# Substitutions in a minibinder against DnaC

The target was the bacterial DNA replication protein DnaC.

Target sequence: METLLASLRHLKLATMAQNLEMRNRHALEKQISYLEFLELLVEDETVKRQANGYQSRLKESRLDTQKILDSYDLTYQPGLDRRQLSDLASCRFIEQRSNAIFMGKPGVGKTHLANAIGLEAVKRGKRVLFVHTNEMVDRLFASRADGSYATTLQRFLKPDLLILDELGFKKMPQNSMEDFFEIVRRRYETGSMIITTNRNFEDWGNLFGDRVIASAIIDRIVHHATIVKLNGNSYRVKNLMELQDLFPNEEAPKGKRGRPRKQESELTGEHENE

Starting binder sequence: MLKTIEELYKMSGKEEIAYRRKNRKEVLEVFLPKRKEIMRILNPGISEEDPEFAKVVGEYEEAIKEASQ

Computed backbone of the complex, before any changes:
């Protein structure tokens, strides 16, 4: 017994070691099979690791644990499509590597909704990072001075969901625009973003200081996006299909092996997310 | 004429910015219909005579005209 406990702890199976004696007594009392006994021990370790993983993902996400869906006051948004909100909270858009955009005046709860969806994603095992948009680009800019740009960039590329809060609160300098564009480029079809903004797309040319670059950003963000307007009269975006007809669409016959879940890439192709 | 998004993805971001600026006229011409349709989706029933619609279109048409020189 003691040698087994020491070995389990050495292999980093501390929960198995902690529960071993109790599980052994239960197995003898209930006369369960050897496989059932082992299954229960493995399950104990698996459940504990899943709980620890959740806490780590939550801590790293920078989300506010108080801004949950249940605390959002829907009486201030009577035109909000509850079905669309519930669908976003299911996090299917993250699995599809799609984006969501919350548009509206200051104070209508855009940040709260974005944060709340982020919390649902963390519960579902997704890596989430919440950041103020200007903080992200400022950190990327500063990271060039000490040679940490590549590492810092990866911090914003690794999450399954990147929540960019308050796009357009301040005019974006040229260097910040280039870094924002690089994030959008690199996450296109490989990850998901939620963007909160008080700027309509008409204003994005002025926001980025170049209408041509604003068009490139909009093309990538909106190509796979749900847009939610929170101005008291929410006009639901009909569907992504209409927007897709306006943007370049490369449907290759090998498209069943695009960037979905794990598949055989060896036949013709490529794959990979979650 | 213009490179696809996939072809542009193979560039660095800085190179893509330079490419789009060099081809400004064509980029704006391709994007203007997309911008119009985005406005219609987000504002159902909006007419092209709406002052905000006309303003956006006019700004693009002026920018296209300037890029043609």
């Amino acid at each position: 017994m003691e040698t087994l406990l020491a070995s389990l702890r050495h292999l980093k199976l501390a929960t198995m070691a902690q529960n071993l004696e109790m599980r052994n007594r239960h197995a003898l009392e209930k006369q369960i099979s050897y496989l059932e006994f082992l299954e229960l021990l493995v399950e104990d370790e698996t459940v504990k690791r899943q709980a620890n993983g959740y806490q780590s993902r939550l801590k790293e996400s920078r989300l506010d644990t108080q801004k949950i869906l249940d605390s959002y006051d829907l009486t201030y948004q009577p035109g909000l499509d509850r079905r669309q909100l519930s669908d976003l909270a299911s996090c299917r858009f993250i699995e599809q590597r799609s984006n969501a955009i919350f548009m509206g005046k200051p104070g209508v709860g855009k940040t709260h909704l974005a944060n709340a969806i982020g919390l649902e994603a963390v519960k579902r095992g997704k890596r989430v990072l919440f950041v103020h948009t200007n903080e992200m680009v400022d950190r990327l800019f500063a990271s060039r001075a000490d040679g940490s740009y590549a590492t810092t960039l990866q911090r914003f590329l690794k999450p399954d969901l990147l929540i960019l809060d308050e796009l357009g609160f301040k005019k974006m300098p040229q260097n910040s625009m280039e870094d924002f564009f690089e994030i959008v480029r690199r996450r296109y079809e490989t990850g998901s973003m939620i963007i909160t903004t008080n700027r309509n797309f008409e204003d994005w040319g002025n926001l980025f200081g170049d209408r041509v670059i604003a068009s490139a950003i909009i093309d990538r963000i909106v190509h796979h996006a749900t847009i939610v307007k929170l101005n008291g009269n929410s006009y639901r975006v009909k569907n992504l299909m209409e927007l897709q007809d306006l943007f370049p669409n490369e449907e290759a016959p090998k498209g069943k092996r695009g960037r979905p879940r794990k598949q055989e890439s060896e036949l013709t192709g490529e794959h990979e997310n979650e | 004429m213009l490179k696809t998004i996939e072809e542009l993805y193979k560039m660095s971001g800085k190179e893509e910015i330079a490419y789009r600026r060099k081809n400004r006229k064509e980029v704006l011409e391709v994007f203007l219909p997309k911008r119009k349709e985005i406005m219609r989706i987000l504002n159902p029933g909006i007419s092209e005579e709406d002052p905000e619609f006309a303003k956006v279109v006019g700004e693009y048409e002026e920018a296209i005209k300037e890029a043609s020189q």

All structures and changes in binding described here were computed, and none was confirmed by measurement.

## Round 1: glutamate 16 to leucine, methionine 39 to lysine

In the starting binder, the first template, Glu16 lay against target Phe181 and formed salt bridges with Arg185 and Arg220. Binder Met39 grazed target Glu202.

Following these substitutions, predicted binding was greatly reduced, and the template was kept. No reliable pose emerged, possibly because leucine cannot pair with the arginines.

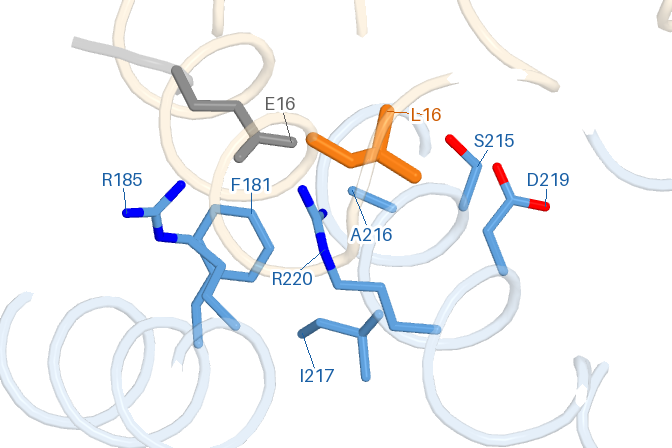
Glutamate 16 (gray) to leucine (orange), overlaid on the template's pose, with target residues including Phe181, Arg185 and Arg220 in blue. Dashes in these pictures mark polar contacts in a single prediction; the description keeps to bonds found in a majority of the models.

## Round 2: serine 12 to glutamine, arginine 24 to tyrosine

Binder Ser12 brushed target Arg185, while Arg24 paired with target Asp210 and rested on Val212.

Swapping in this pair was predicted to leave a far weaker binder, so it was dropped. The variant could not be placed with confidence; losing the charge opposite Asp210 may have contributed.

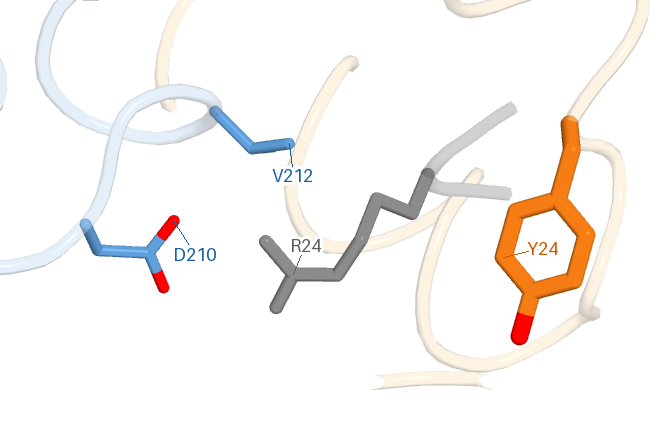
Arginine 24 to tyrosine, overlaid on the template's pose beside target Asp210 and Val212.

## Round 3: phenylalanine 31 to tryptophan, asparagine 43 to tryptophan

Binder Phe31, in helix 2, covered target Ser215, Ile218 and Asp219. The loop residue Asn43 just reached target Lys229.

The modelling suggested that these substitutions left the binder holding much less tightly, and neither was kept. The pose was uncertain, perhaps because tryptophan was too large for the space at position 31.

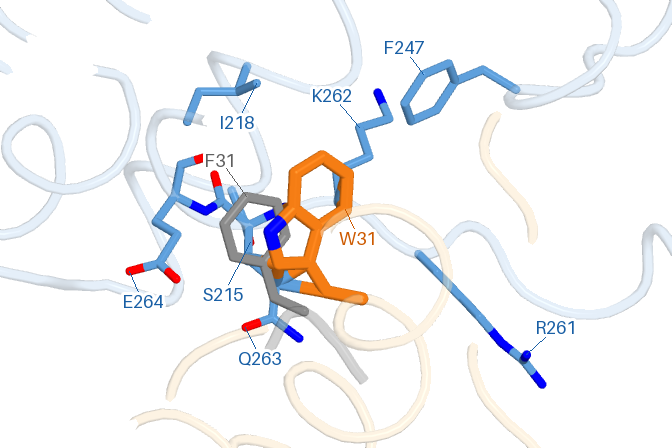
Phenylalanine 31 to tryptophan, near target Ser215, Ile218 and Phe247.

## Round 4: valine 27 to glycine, tyrosine 60 to glutamate

Binder Val27 touched target Val212, and Tyr60, in helix 3, leaned on target Arg211.

The variant's affinity was estimated to be far below that of the template, which stayed. Glu60 formed a salt bridge with Arg211, but Gly27 made no lasting contact, and the binder shifted, separating its Arg24 from target Asp210. Glycine removes packing and destabilizes helices, which may have outweighed the new pairing.

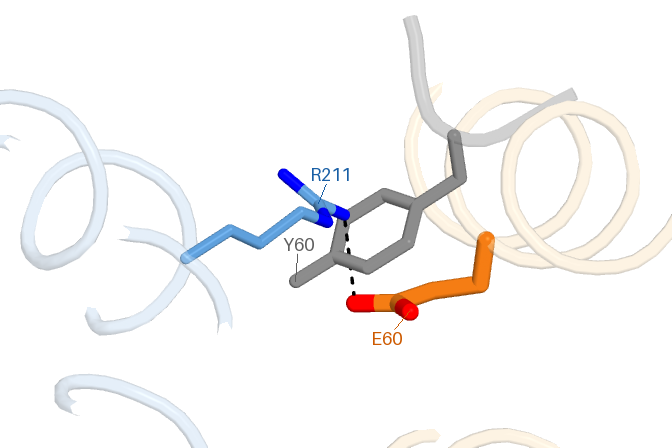
Tyrosine 60 to glutamate, beside target Arg211.

## Round 5: valine 27 to isoleucine, isoleucine 38 to valine

Binder Val27 and Ile38 made hydrophobic contact with target Val212 and Phe201, respectively.

The pair yielded a binder predicted to grip far less firmly, and it was discarded. No dependable pose was available to explain why such conservative changes cost so much.

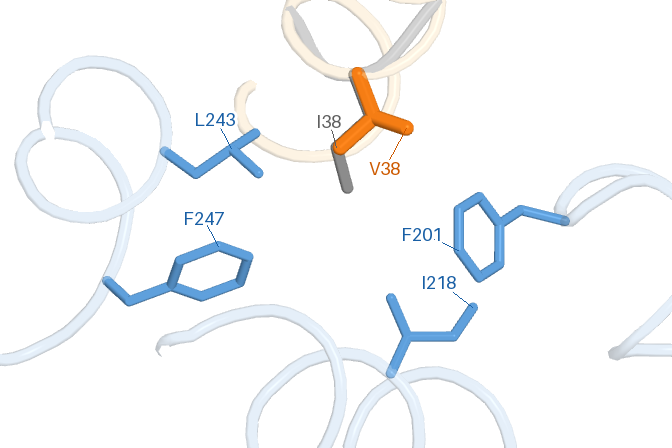
Isoleucine 38 to valine, overlaid on the template's pose near target Phe201 and Ile218.

## Round 6: proline 33 to lysine, alanine 54 to lysine

Neither Pro33, in the binder's helix 2, nor Ala54, in helix 3, touched the target consistently.

Following these substitutions, predicted binding was enhanced, and the variant became the template. The lysines made no steady contact either, but the pose moved: binder Tyr9 met target Arg220, and binder Arg20 bonded to target Ser215 and Asp219. Proline interrupts helical hydrogen bonding, so its removal may have settled the main binding helix, although Lys54 could also have helped.

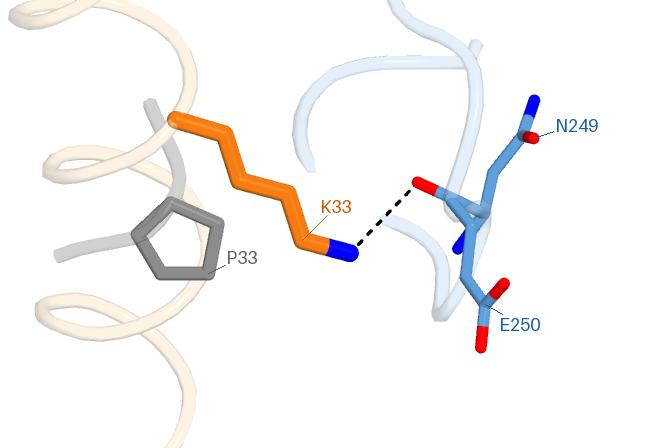
Proline 33 to lysine, with target Asn249 and Glu250.

## Round 7: lysine 3 to tyrosine, isoleucine 17 to valine

Binder Lys3 had no stable target partner, whereas Ile17 sat against target Phe181 and Ile213.

Swapping in these residues was expected to give a weaker binder, so the template stood. Tyr3 grazed target Phe247, Val17 kept the same partners, and binder Leu28 slipped off target Arg211. The shorter valine may have filled its hydrophobic patch less well.

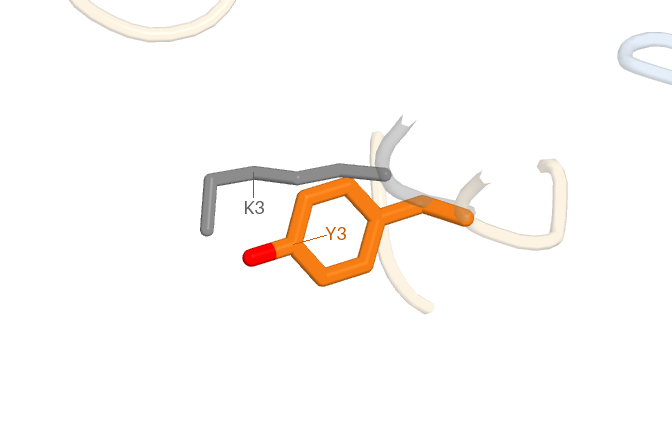
Lysine 3 to tyrosine, with no target residue near enough to draw.

## Round 8: glutamate 6 to asparagine, asparagine 43 to serine

Binder Glu6, in helix 1, lacked a regular contact, and Asn43 only skimmed target Lys229.

By prediction, the pair left the binder holding about as tightly, and it was not adopted. Neither new residue engaged the target, and binder Met11 lost its backbone hydrogen bond to target Arg185. Both substituted positions seemed peripheral in this template.

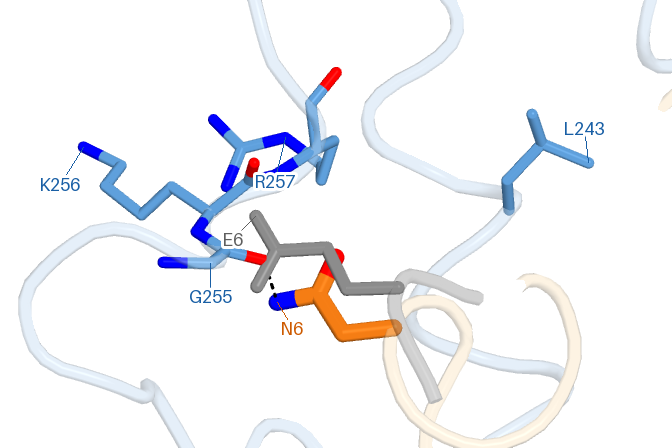
Glutamate 6 to asparagine, with target Leu243, Lys256 and Arg257.

## Round 9: glutamate 16 to tryptophan, glutamate 37 to methionine

Binder Glu16 touched target Phe181 and paired with Arg220, while binder Glu37 had no persistent contact.

This variant's affinity was estimated to be much lower than the template's, and it was set aside. As in round 1, replacing Glu16 came with an unresolved pose, suggesting that its charge mattered, though neither round changed it alone.

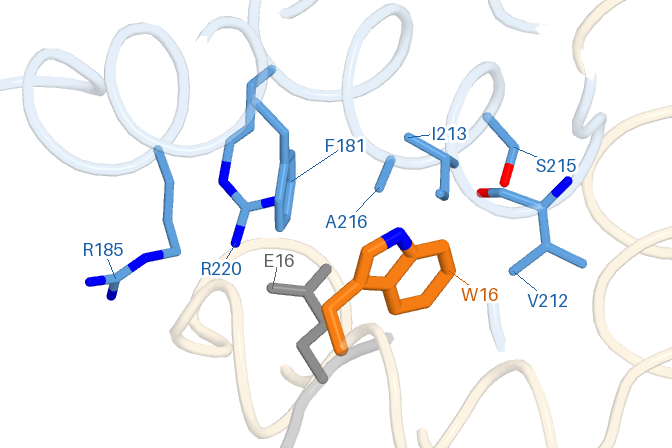
Glutamate 16 to tryptophan, overlaid on the template's pose near target Phe181, Arg185 and Arg220.

## Round 10: phenylalanine 31 to histidine, glutamate 52 to glutamine

Binder Phe31 lay across target Ser215, Ile218 and Asp219, and Glu52 sat near the target's like-charged Glu202.

These substitutions yielded a binder modelled to grip less firmly, and were not retained. Gln52 touched Glu202, but binder Arg35 lost its packing there, and His31 kept only Ser215. The smaller, more polar ring probably cost more than relieving the repulsion gained.

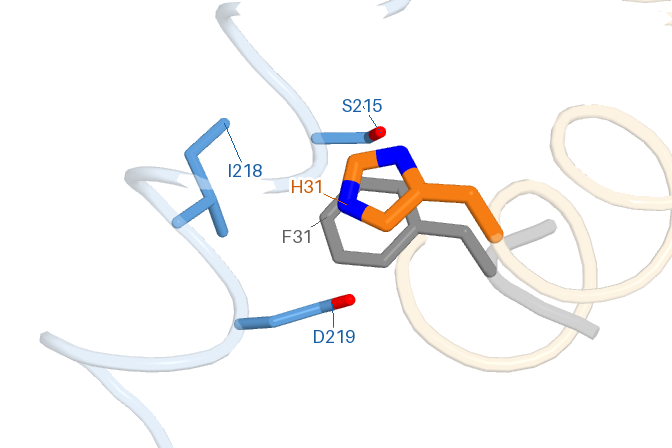
Phenylalanine 31 to histidine, beside target Ser215, Ile218 and Asp219.

## Round 11: leucine 28 to tryptophan, arginine 35 to tyrosine

Binder Leu28 rested on target Arg211. Arg35 lay against target Phe201 and Glu202, forming a salt bridge with the latter.

Following the substitutions, computed binding was reduced, leaving the template unchanged. Trp28 retained Arg211 and Tyr35 only Phe201, while binder Arg24 lost target Asp210 and Val212. The bulky rings may have pushed helix 2 out of position.

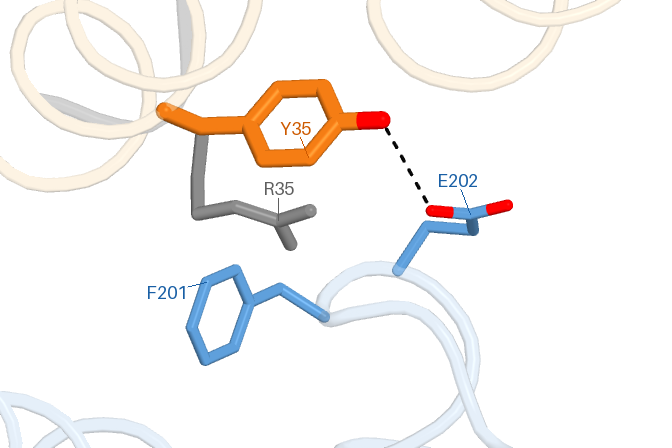
Arginine 35 to tyrosine near target Phe201 and Glu202, with the template overlaid on the new pose.

## Round 12: tyrosine 9 to glutamine, arginine 20 to leucine

Binder Tyr9 touched target Tyr188 and Arg220. Binder Arg20 contacted target Val212 and Ala216 and bonded to Ser215 and Asp219, but lay near the positive Arg220.

Swapping in this pair was predicted to make a stronger binder, which became the template. Gln9 kept Tyr188 and hydrogen-bonded to target Arg185 and Arg220, while Leu20 settled against target Phe181 and Ile213. New hydrogen bonds, hydrophobic burial and less repulsion plausibly repaid the lost salt bridge.

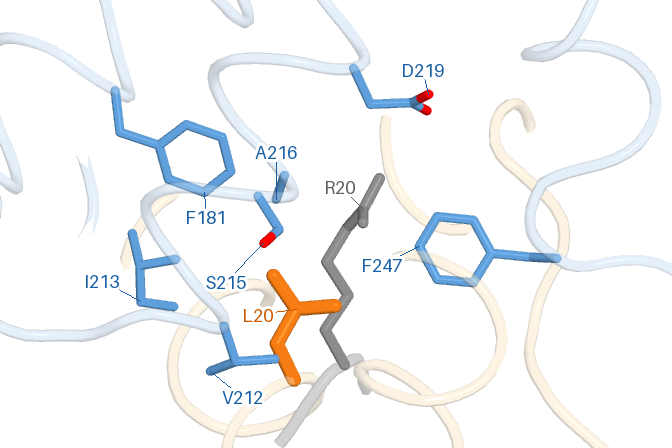
Arginine 20 to leucine, among target Phe181, Val212, Ile213 and Asp219.

## Round 13: arginine 35 to histidine, glutamate 52 to arginine

Binder Arg35 touched target Phe201 and paired with Glu202, an acid that binder Glu52 still faced.

The calculations indicated that these substitutions left the binder holding more tightly, and both entered the template. His35 nestled against target Phe201 and Ile218, and Arg52 against Glu202. Binder Met39 gained packing with Phe201 and Glu202, and binder Leu42 a backbone hydrogen bond to target Lys229. Removing the opposing acid and fitting a compact ring may together have seated this end better.

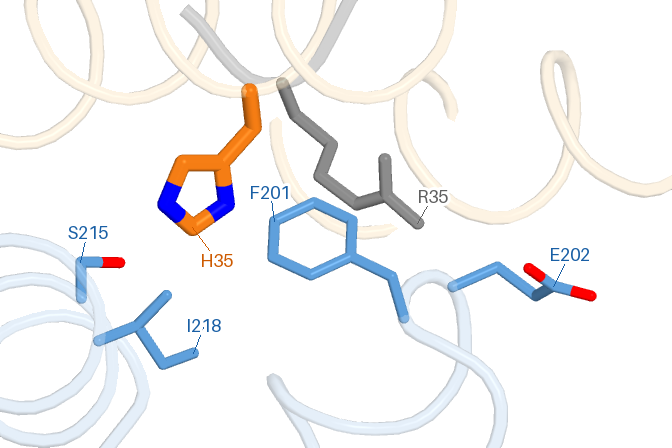
Arginine 35 to histidine, near target Phe201, Glu202 and Ile218.

## Round 14: leucine 28 to isoleucine, leucine 42 to arginine

Binder Leu28 touched target Arg211 and Val212. Leu42 sat among target Phe201, Ile227 and Tyr235, with backbone hydrogen bonds to Lys229 and Tyr235.

The variant's estimated affinity fell far below the template's, so it was dropped. Ile28 preserved its contacts, but Arg42 lost the leucine's and approached the positive Lys229. Placing a charge at a hydrophobic site was the likelier cause.

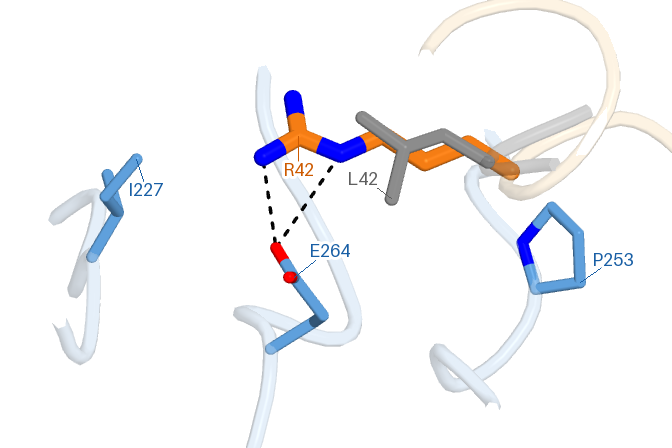
Leucine 42 to arginine near target Ile227, with the template overlaid on the new pose.

## Round 15: isoleucine 41 to lysine, alanine 67 to glutamate

Binder Ile41 lightly touched target Tyr235, Arg236 and Val237, while binder Ala67 had no steady partner.

The pair yielded a binder expected to grip less firmly, and the template remained. Lys41 reached target Leu240, and Glu67 stayed unengaged. The loss may reflect a shift that pulled binder Leu20 and Arg24 off target Val212 and broke the bond from Leu42 to target Lys229.

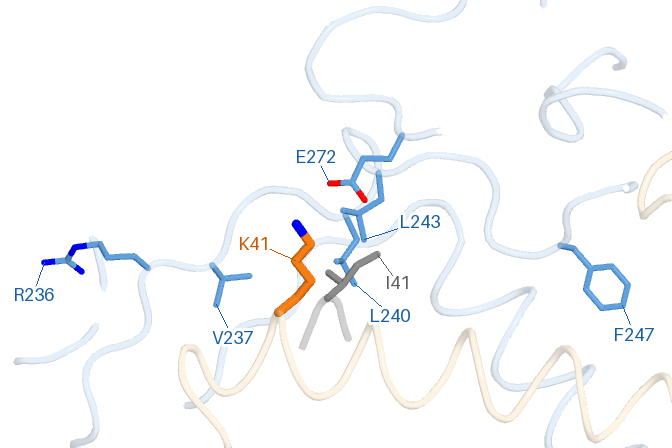
Isoleucine 41 to lysine, near target Arg236, Val237 and Leu240.

## Round 16: glutamine 9 to tyrosine, leucine 20 to isoleucine

Binder Gln9 touched target Tyr188 and hydrogen-bonded to Arg220 and the Arg185 backbone. Leu20 lay on target Val212 and Ile213.

Following these substitutions, predicted binding was sharply reduced, and neither was kept. Ile20 held the same partners, whereas Tyr9 made only a backbone hydrogen bond to Arg185. Losing glutamine's side-chain bonds probably mattered, although isoleucine's branching may also have suited the helix less.

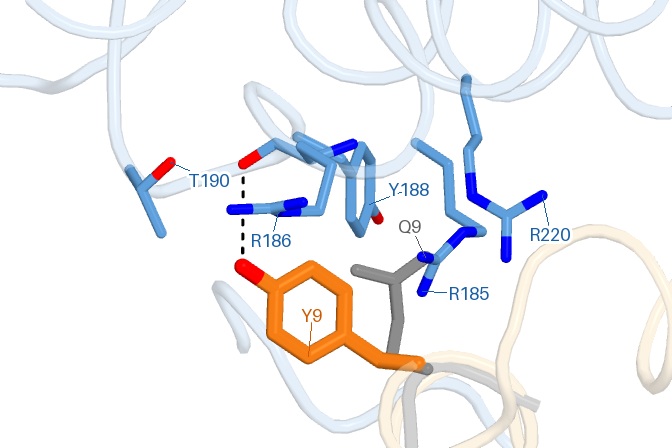
Glutamine 9 to tyrosine, near target Arg185, Tyr188 and Arg220.

## The resulting design

The round 13 template was best overall, with far better predicted binding than the start. It carried Gln9, Leu20, Lys33, His35, Arg52 and Lys54.

Final sequence: MLKTIEELQKMSGKEEIAYLRKNRKEVLEVFLKKHKEIMRILNPGISEEDPRFKKVVGEYEEAIKEASQ

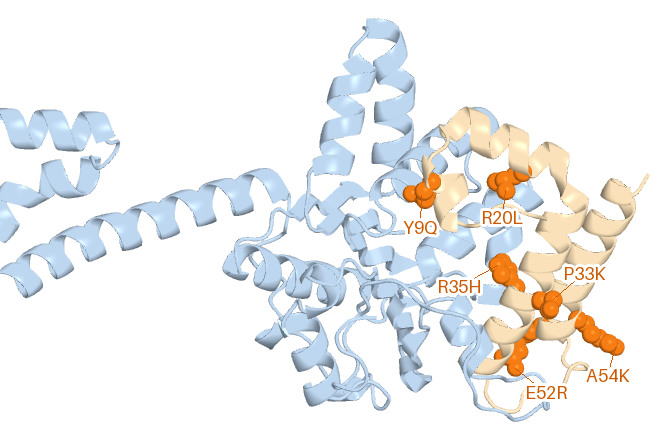
The final complex, with the target pale blue, the binder pale orange and the substituted side chains as orange spheres.

## What DnaC wants from a binder

Because substitutions came in pairs, individual preferences remain inferences. The predictions favored hydrophobic side chains along binder helix 2: Ile17, Leu20, Val27 and Leu28 over the target's Phe181, Val212 and Ile213 patch, Phe31 across target Ser215 and Ala216, and Ile38 and Leu42 around target Phe201, with a compact His35 alongside.

Around this strip they favored complementary polar groups: a hydrogen-bonding Gln9 and acidic Glu16 facing target Arg185 and Arg220, a basic Arg24 facing target Asp210, and Arg52 in place of an acid beside target Glu202.

They argued against proline or glycine within helix 2, larger rings at binder positions 28 and 31, a positive charge at 42, and removing the charges at 16 and 24.